Substitutions in an antibody Fv against a gamma-butyrobetaine hydroxylase-like domain

The target was the gamma-butyrobetaine hydroxylase-like N-terminal domain-containing protein from Lipirellula's family, Lacipirellulaceae.

Target (residues unprefixed): MSIISAPRDVQALRGESVLRIVWPDREDRLAFRFARGECQCAQCVNEWTGARILDPETVPLDITIEQMELVGAYAVRIHWSDGHQSGLYTWERLRKLGEQSTSSGSAS

Starting Fv (heavy chain H:, light chain L:, each numbered sequentially): VH: EVQLVESGGGLVQPGGSLRLSCAASGYTVDDYYMNWVRQAPGKGLEWVGWIGFYNGKTTYAADFKRRFTFSLDTSKSTAYLQMNSLRAEDTAVYYCAKQGGALSIYLGGFDVWGQGTLVTVSS VL: DIQLTQSPSSLSASVGDRVTITCSASQDIYLLLNWYQQKPGKAPKVLIYFADRLQSGVPSRFSGSGSGTDFTLTISSLQPEDFATYYCQQDNISSSTFGQGTKVEIK

Predicted complex (target, then binder):
């Protein structure tokens, strides 16, 4: 079990369409479209069943980030170019997404 | 190297208008906010607001919303501050300052500043 | 509106002294506080951002601490080039505010 500390930075690189997450021990890069499709808010995921409401294939190919804001010490709220801004990404969630989408972690 | 150069300051009478320029170079302006900060002679720093090159979004400090307007020429990497209905109290050195963090949760500090341009409002 | 109050407004110190400046916010600003140094006739220069992160190129004798409403800038051993005015700044997406400044003078 590991405790996920806040990242050293979370940066939206609009020119690359990539969310760059700098952890103390590694760096992860999430494509905007991937991160948008993985939103866990109540508009995107049924909070009772876990079923995905958002169809990831409906996310625009050119989706980008308009703003980000810290929520307490544990998450970031992202304002997407499609108008969606209700999603919170916890540090734990971002770490899991980074491990899922990059070459780091147990994949070989 | 990253550089900011303000221009357009000068002497203007109360009620007049003036447009300041901030020319940026040495970085990709599209990823950063540009801030305006002023300092009256012998006084502290006062934030005026910011404009984002990437979408033209603006935020103004409350005291300036009605009289000051930010704009951009992205092709020249230049931000503008239009000041209207100037008062003696607007006499200050005006700085532009780059936000250190791009679209970043930590925003960074204002990591690069111009040398400032003096605006004097006097009858 | 967030107000920042610095203490002290001015201080006199000698080279080698440990200098401490505080900044109090009128409401919780988490870690969104920066510190700047300004010398007469010059633009400000950022020293510390996000409460305790040292800006690249700034000497390690500068450090920041605090969270919430109470923040401190420390200069562990004052150098001749450190006589200046220091400002705290809260900075978020919605607004920014500077403290009134603390002038550090040679004793």
């Amino acid at each position: 079990m590991s405790i996920i500390s806040a990242p050293r930075d979370v940066q939206a690189l609009r020119g690359e369409s990539v969310l760059r997450i700098v952890w103390p021990d590694r760096e992860d890069r999430l494509a905007f479209r991937f991160a948008r499709g993985e939103c866990q808010c109540a508009q995107c995921v049924n909070e009772w069943t876990g079923a995905r409401i958002l169809d990831p294939e409906t996310v625009p190919l050119d989706i980008t980030i308009e703003q980000m804001e810290l929520v307490g010490a544990y998450a970031v709220r992202i304002h997407w170019s499609d108008g969606h801004q209700s999603g919170l990404y916890t540090w734990e969630r971002l770490r899991k997404l980074g491990e899922q989408s990059t070459s780091s972690g147990s994949a070989s | 190297e990253v550089q900011l150069v303000e221009s357009g300051g000068g002497l203007v009478q109360p009620g007049g208008s003036l447009r300041l320029s901030c020319a940026a170079s040495g970085y990709t302006v599209d990823d950063y906010y540009m801030n305006w900060v002023r300092q009256a002679p012998g006084k502290g720093l006062e934030w005026v607001g910011w404009i984002g090159f990437y979408n033209g979004k603006t935020t103004y400090a409350a005291d300036f919303k009605r009289r000051f307007t930010f704009s951009l020429d992205t092709s020249k990497s230049t931000a503008y501050l239009q000041m209207n209905s100037l008062r003696a109290e607007d006499t200050a050195v005006y700085y532009c300052a780059k936000q250190g963090g791009a679209l970043s949760i930590y925003l960074g500090g204002f990591d690069v500043w111009g040398q400032g341009t003096l605006v004097t409002v006097s009858s | 509106d967030i107000q920042l109050t610095q203490s002290p407004s001015s201080l006199s110190a000698s080279v080698g002294d440990r200098v401490t400046i505080t900044c109090s916010a009128s409401q919780d600003i988490y870690l969104l506080l920066n510190w700047y140094q300004q010398k007469p006739g010059k633009a400000p220069k950022v020293l510390i951002y996000f409460a305790d992160r040292l800006q690249s190129g700034v000497p390690s004798r500068f450090s920041g601490s605090g969270s919430g409403t109470d923040f401190t800038l420390t200069i562990s051993s004052l150098q001749p080039e450190d006589f200046a005015t220091y400002y705290c700044q809260q900075d978020n997406i919605s607004s920014s505010t500077f403290g009134q400044g603390t002038k550090v003078e040679i004793k």

Every structure and binding outcome here was predicted by computation, and none was measured.

Mutant 1. H:aspartate 31 to tyrosine was combined with L:isoleucine 93 to methionine. H:Asp31, in CDR-H1, had grazed Arg14, while L:Ile93, in CDR-L3, lay against Gln67 and Glu69. The mutant ranked far worse than the parent sequence, here the starting Fv. It could not be placed reliably on the target, and either substitution may have been responsible.

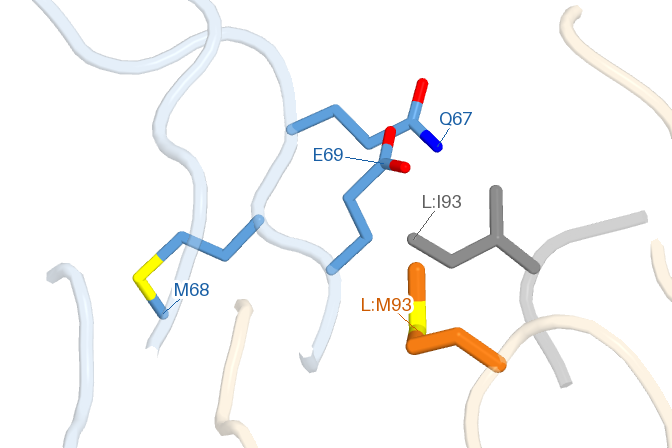
L:Ile93 to methionine near Gln67, Met68 and Glu69, with the old side chain gray, the new one orange and target residues blue. Here and below, any dashes link polar atoms that lie close in one sampled model; the text goes by what most predictions agree on, which may be fewer bonds.

Mutant 2. L:phenylalanine 50 to tryptophan enlarged a CDR-L2 ring that had brushed Leu70. Predicted binding was about level, and the parent sequence stayed. The tryptophan only skimmed Arg8 and Leu70, and L:Tyr30 lost its contact with Leu70, so the extra surface apparently bought little.

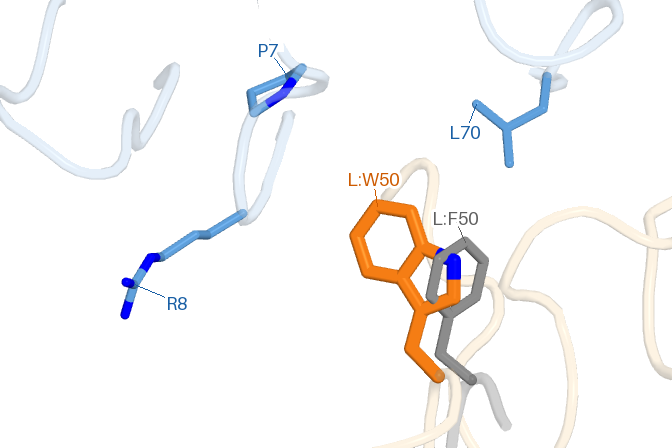
L:Phe50 to tryptophan beside Pro7, Arg8 and Leu70.

Mutant 3. L:arginine 53 to lysine shortened a CDR-L2 side chain that had hydrogen-bonded to the Arg8 backbone. The mutant scored about the same as the parent sequence and was not kept. Lysine preserved the charge but made no lasting contact, suggesting that this bond contributed little.

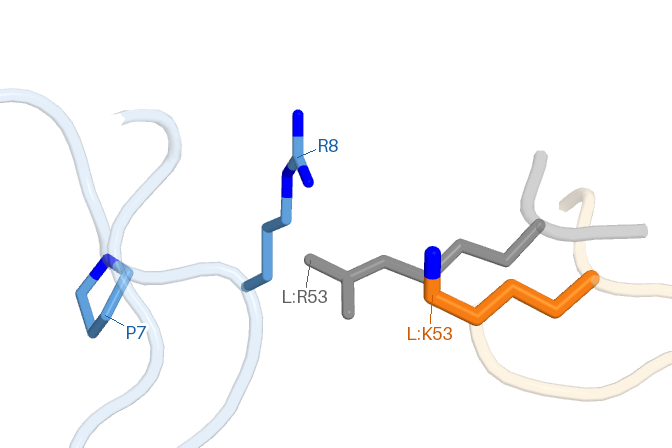
L:Arg53 to lysine near Pro7 and Arg8.

Mutant 4. H:leucine 103 to isoleucine came with L:arginine 53 to serine. H:Leu103, in CDR-H3, had paired backbones with Ala12 and rested against Ala12 and Arg14, while L:Arg53 bonded to the Arg8 backbone. This mutant scored below the parent sequence and was dropped. Isoleucine kept leucine's contacts, and serine had no consistent partner. Since lysine had lost the same bond harmlessly, the contacts alone did not explain the decline.

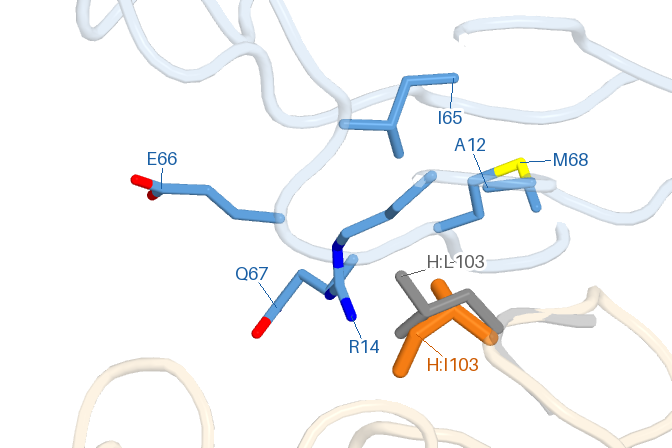
H:Leu103 to isoleucine among Ala12, Arg14 and Ile65 through Met68.

Mutant 5. H:tyrosine 33 to glycine was paired with H:tyrosine 106 to histidine. The first ring, in CDR-H1, had just reached Gln67. The second, in CDR-H3, had hydrogen-bonded to the Pro7 backbone and lain along Arg8 and Asp9. The pair was predicted to bind worse and was set aside. No dependable complex emerged, and removing one ring or shrinking the other could each have cost support.

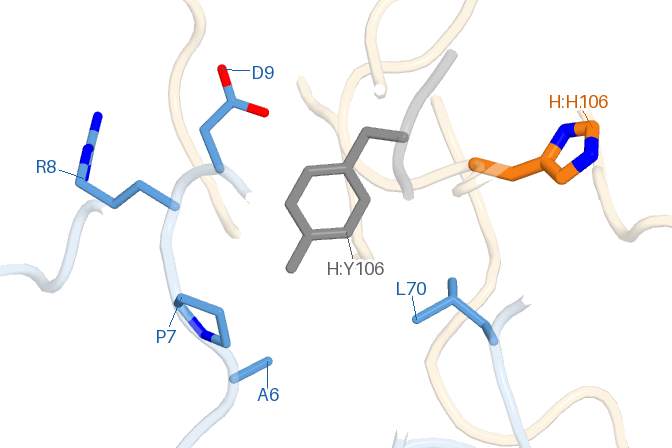
H:Tyr106 to histidine beside Ala6 through Asp9 and Leu70.

Mutant 6. H:leucine 103 to asparagine accompanied L:leucine 32 to glutamate. The heavy-chain leucine had contacted Ala12 and Arg14, and the light-chain one, in CDR-L1, had leaned on Leu70. The mutant ranked better and became the parent sequence. H:Asn103 kept the backbone pairing with Ala12, and L:Glu32 only grazed Leu70. The H:Ala102 backbone gained a hydrogen bond to Arg14, while L:Arg53 lost its bond to Arg8. A polar residue may have suited the neighborhood of charged Arg14, though neither substitution was tested alone.

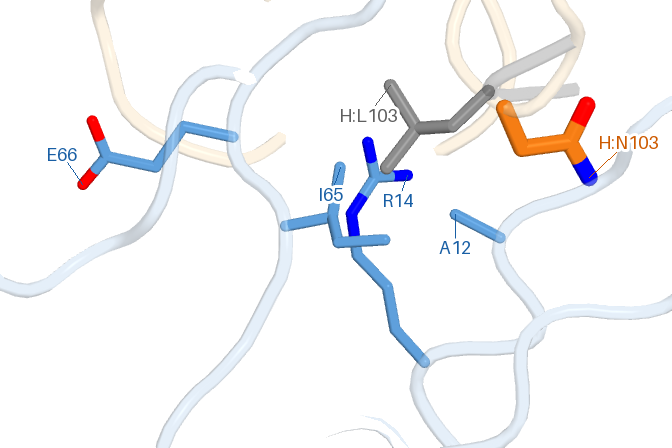
H:Leu103 to asparagine near Ala12, Arg14, Ile65 and Glu66.

Mutant 7. H:serine 104 to tyrosine replaced a small CDR-H3 residue that had hydrogen-bonded to Asp9. It scored far below the parent sequence and was discarded. The binding arrangement became uncertain, perhaps because a ring could not fit where the loop ran close to the target's strand.

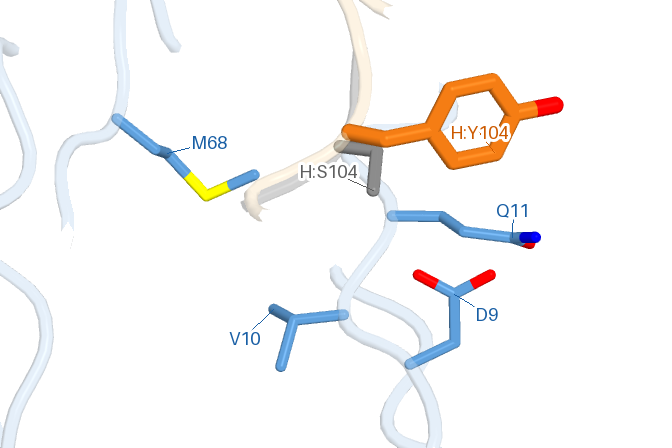
H:Ser104 to tyrosine near Asp9, Val10, Gln11 and Met68.

Mutant 8. H:serine 104 to glutamate put an acid in place of the same hydroxyl partner of Asp9. Predicted binding was far worse, so the parent sequence stood. Again there was no trustworthy placement. Glutamate could have repelled Asp9, but taken with tyrosine, the result suggested a need for a small hydrogen-bond donor.

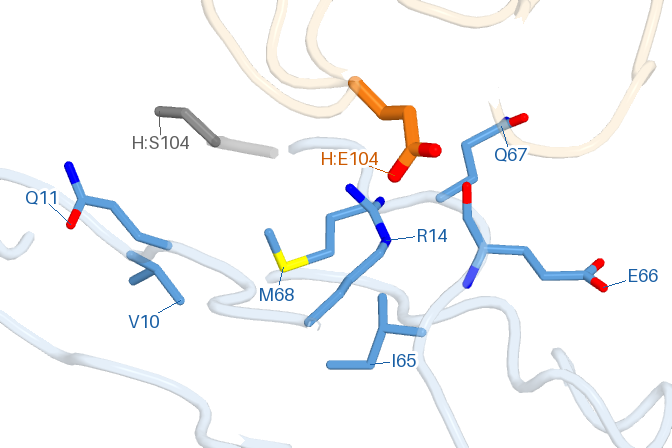
H:Ser104 to glutamate, overlaid on the parent sequence's pose, with Val10, Gln11, Arg14 and Ile65 through Met68.

Mutant 9. H:tyrosine 106 to serine removed the ring that had bonded to the Pro7 backbone and covered Arg8, Asp9 and Leu70. The mutant ranked worse and was not carried forward. Serine only brushed Asp9. H:Asn103 gained contacts with Ala12 and Arg14, but H:Ser104 lost Asp9, H:Ala102 lost Arg14 and H:Lys57 lost Gln67. A hydroxyl apparently needed the ring's reach and surface to be useful here.

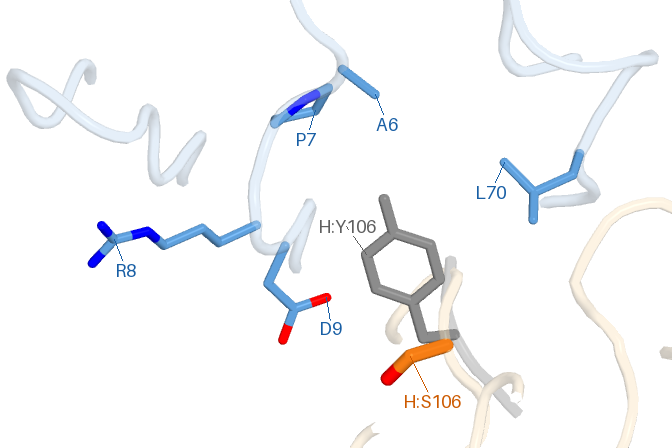
H:Tyr106 to serine beside Ala6 through Asp9 and Leu70.

Mutant 10. H:isoleucine 105 to alanine trimmed a CDR-H3 residue that had paired backbones with Val10 and nestled among Val10, Met68, Leu70, Val76 and Trp91. This mutant was predicted to bind better and took over as the parent sequence. Alanine kept the backbone pairing and the Met68 contact. H:Asn103 now touched Ala12 and hydrogen-bonded to Arg14, and the H:Ala102 backbone switched from Arg14 to Gln11. Less bulk may have let the loop settle along the strand, outweighing the lost hydrophobic contact.

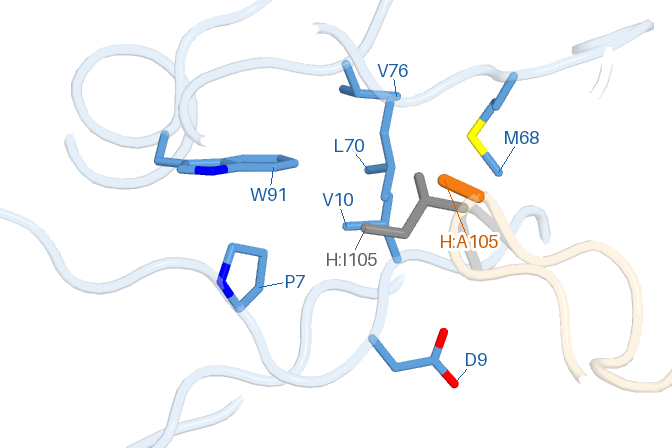
H:Ile105 to alanine among Pro7, Asp9, Val10, Met68, Leu70, Val76 and Trp91.

Mutant 11. H:glycine 52 to leucine, in CDR-H2, came with H:glutamine 99 to asparagine and H:alanine 102 to asparagine, in CDR-H3. Only H:Ala102 had made a persistent contact, through its backbone to Gln11. Scoring above the parent sequence, the mutant replaced it. H:Asn102 kept that bond, H:Leu52 skimmed Glu66 and Gln67, and H:Asn99 stayed clear of the target. H:Tyr33 gained a hydrogen bond to Gln67 and H:Ala105 reached Leu70, while H:Tyr106 no longer rested against Pro7, nor L:Ile93 against Gln67. The benefit may have been indirect, through loop positioning, and could not be assigned to one substitution.

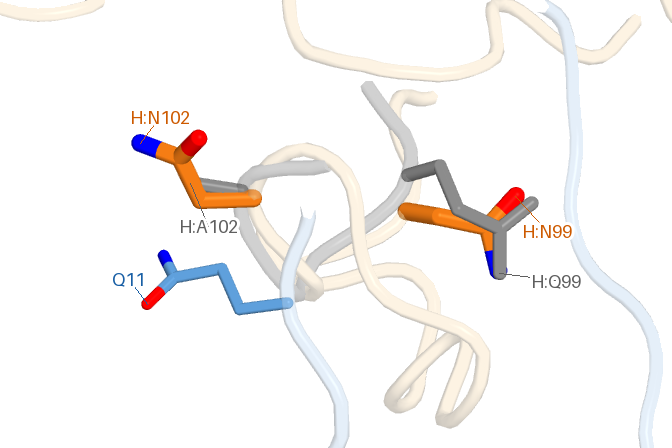
H:Ala102 to asparagine and H:Gln99 to asparagine, shown with Gln11.

Mutant 12. L:isoleucine 93 to arginine added a positive charge where isoleucine had lain against Glu69. The mutant ranked worse, leaving the parent sequence in place. Arginine merely grazed Met68 and Glu69, with no salt bridge. Hydrogen bonds from H:Tyr33 to Gln67 and H:Asn55 to Glu66 disappeared, as did H:Ala105's contact with Leu70. A long, flexible side chain may have fitted less well than a compact one.

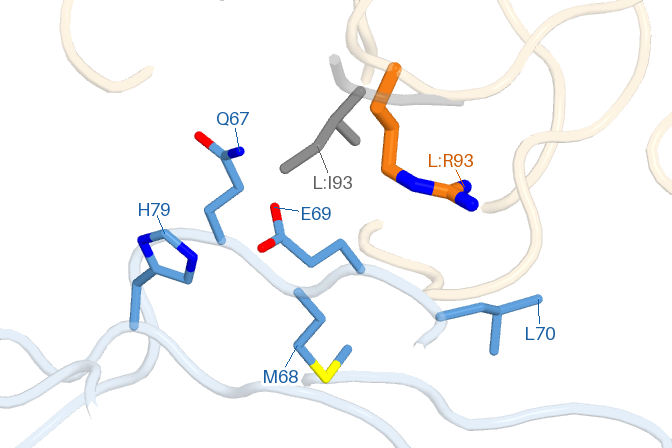
L:Ile93 to arginine near Gln67 through Leu70 and His79.

Mutant 13. H:tryptophan 50 to asparagine was joined by H:asparagine 103 to methionine. H:Trp50, in CDR-H2, had brushed Gln67, while H:Asn103 had paired with Ala12 and hydrogen-bonded to Arg14. The mutant scored far below the parent sequence and was dropped. Methionine kept the backbone pairing but traded the Arg14 bond for packing against Arg14 and Glu66. H:Asn50 made no regular contact, and H:Asn55 lost its bond to Glu66. Either the lost polar bonds or the missing tryptophan bulk could have mattered.

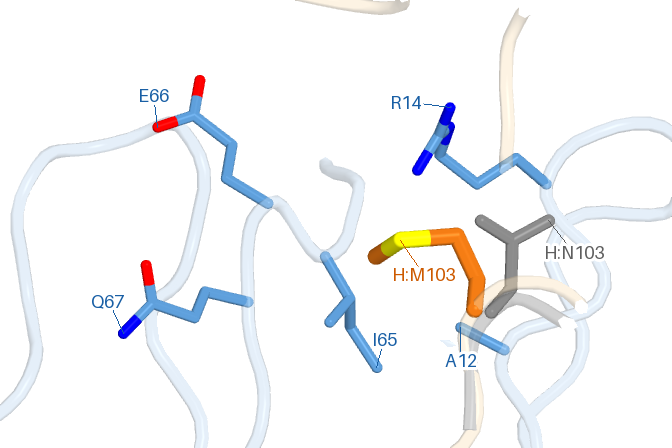
H:Asn103 to methionine near Ala12, Arg14, Ile65, Glu66 and Gln67.

Mutant 14. H:asparagine 55 to threonine was combined with H:alanine 105 to glutamine. H:Asn55, in CDR-H2, had hydrogen-bonded to Glu66, and H:Ala105 had paired with Val10 while touching Met68 and Leu70. This pair was predicted to bind far worse and was not kept. It yielded no credible complex. A larger, polar side chain would plausibly have clashed with that hydrophobic patch, although threonine may also have contributed.

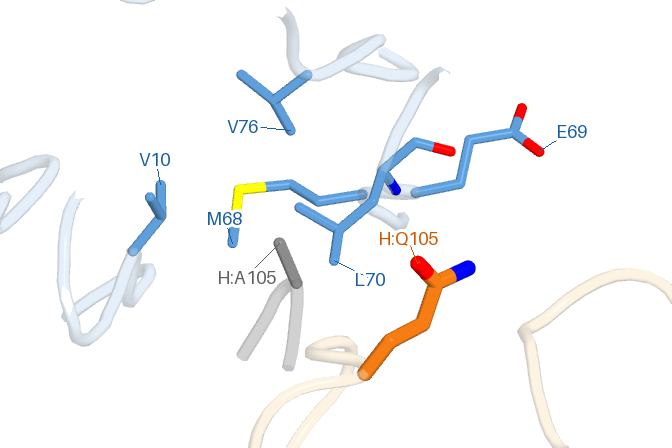
H:Ala105 to glutamine, overlaid on the parent sequence's pose, with Val10, Met68, Glu69, Leu70 and Val76.

Mutant 15. H:leucine 52 to isoleucine moved the branch point of a side chain that had skimmed Glu66 and Gln67. The ranking was essentially unchanged, and leucine stayed. Isoleucine sat more firmly against Gln67, but the two similar shapes seemed interchangeable.

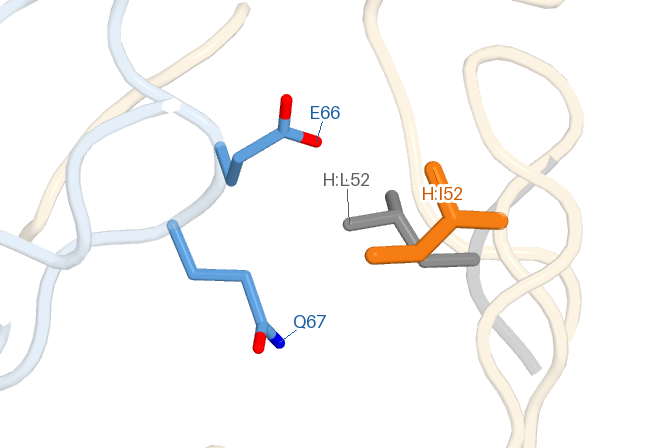
H:Leu52 to isoleucine beside Glu66 and Gln67.

Mutant 16. H:tyrosine 106 to arginine replaced the ring that had bonded to Pro7 and spanned Arg8, Asp9 and Leu70. The mutant ranked far worse and was set aside. Arginine found no stable partner. L:Ile93 regained Gln67, but H:Tyr33 lost it, H:Ala105 lost Leu70, and L:Arg53 lost an Arg8 bond that had re-formed in the parent sequence. As with serine, losing the ring probably mattered, and repulsion from Arg8 may have added to the cost.

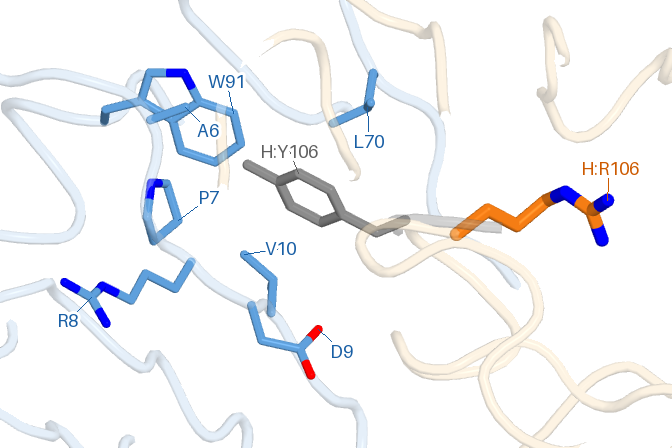
H:Tyr106 to arginine among Ala6 through Val10, Leu70 and Trp91.

Mutant 17. H:tyrosine 54 to lysine changed a CDR-H2 ring that had rested against Arg14 and Glu66. It scored far below the parent sequence, which was retained. Lysine bonded to the Arg14 backbone and touched Arg14 and Thr64, but H:Asn102 lost Gln11, H:Ser104 lost Val10 and H:Ala105 lost Leu70. Swapping a flat ring for a positive charge beside Arg14 may have shifted the antibody and loosened CDR-H3.

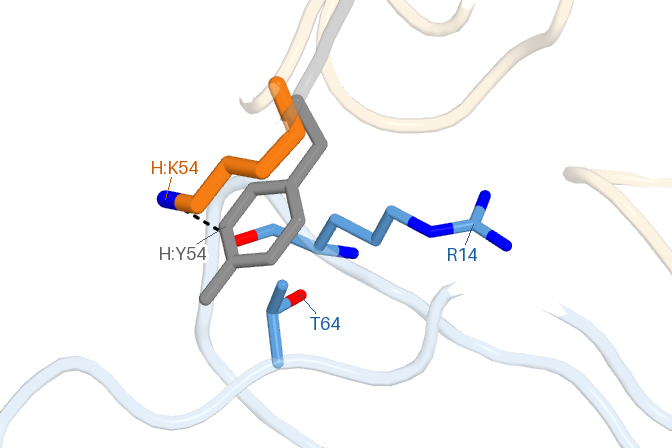
H:Tyr54 to lysine near Arg14 and Thr64, with the parent sequence overlaid on the new pose.

The best design was mutant 11, carrying H:Leu52, H:Asn99, H:Asn102, H:Asn103, H:Ala105 and L:Glu32. It ranked far better than the starting Fv, and its interface was predicted with confidence.

Final Fv: VH: EVQLVESGGGLVQPGGSLRLSCAASGYTVDDYYMNWVRQAPGKGLEWVGWILFYNGKTTYAADFKRRFTFSLDTSKSTAYLQMNSLRAEDTAVYYCAKNGGNNSAYLGGFDVWGQGTLVTVSS VL: DIQLTQSPSSLSASVGDRVTITCSASQDIYLELNWYQQKPGKAPKVLIYFADRLQSGVPSRFSGSGSGTDFTLTISSLQPEDFATYYCQQDNISSSTFGQGTKVEIK

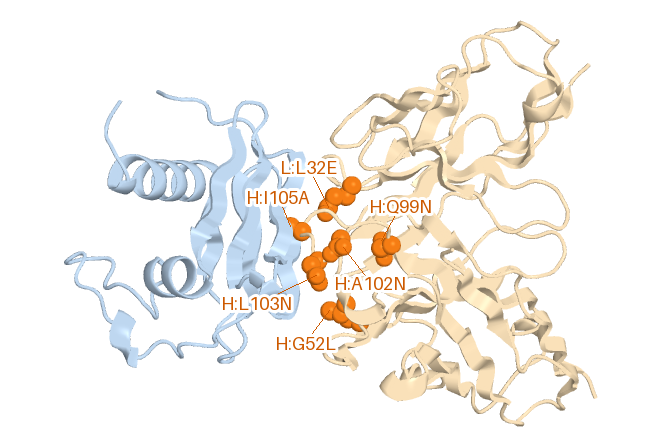
The final complex, with the target pale blue, the antibody pale orange and side chains that differ from the start as orange spheres.

The predictions favored a binder whose CDR-H3 ran along the target's Arg8 to Ala12 strand, pairing backbones at Val10 and Ala12. That loop did best with small serine at H:104 to bond to Asp9, small nonpolar alanine at H:105 against Met68 and Leu70, and tyrosine at H:106 to cover Arg8 and reach the Pro7 backbone. Asparagine at H:103 supplied a polar partner for Arg14, though it was never tested alone.

Around this core, the models favored an aromatic ring at H:54 against Arg14 and compact isoleucine at L:93 against Glu69. H:Tyr33 and H:Asn55 bonded to Gln67 and Glu66, while L:Tyr30, L:Glu32 and L:Phe50 gathered around Leu70. Conservative swaps at H:52, L:50 and L:53 made little predicted difference. The changes to avoid, by these predictions, were bulk or acid at H:104, loss of the tyrosine at H:106, and long positive side chains at H:54, H:106 or L:93.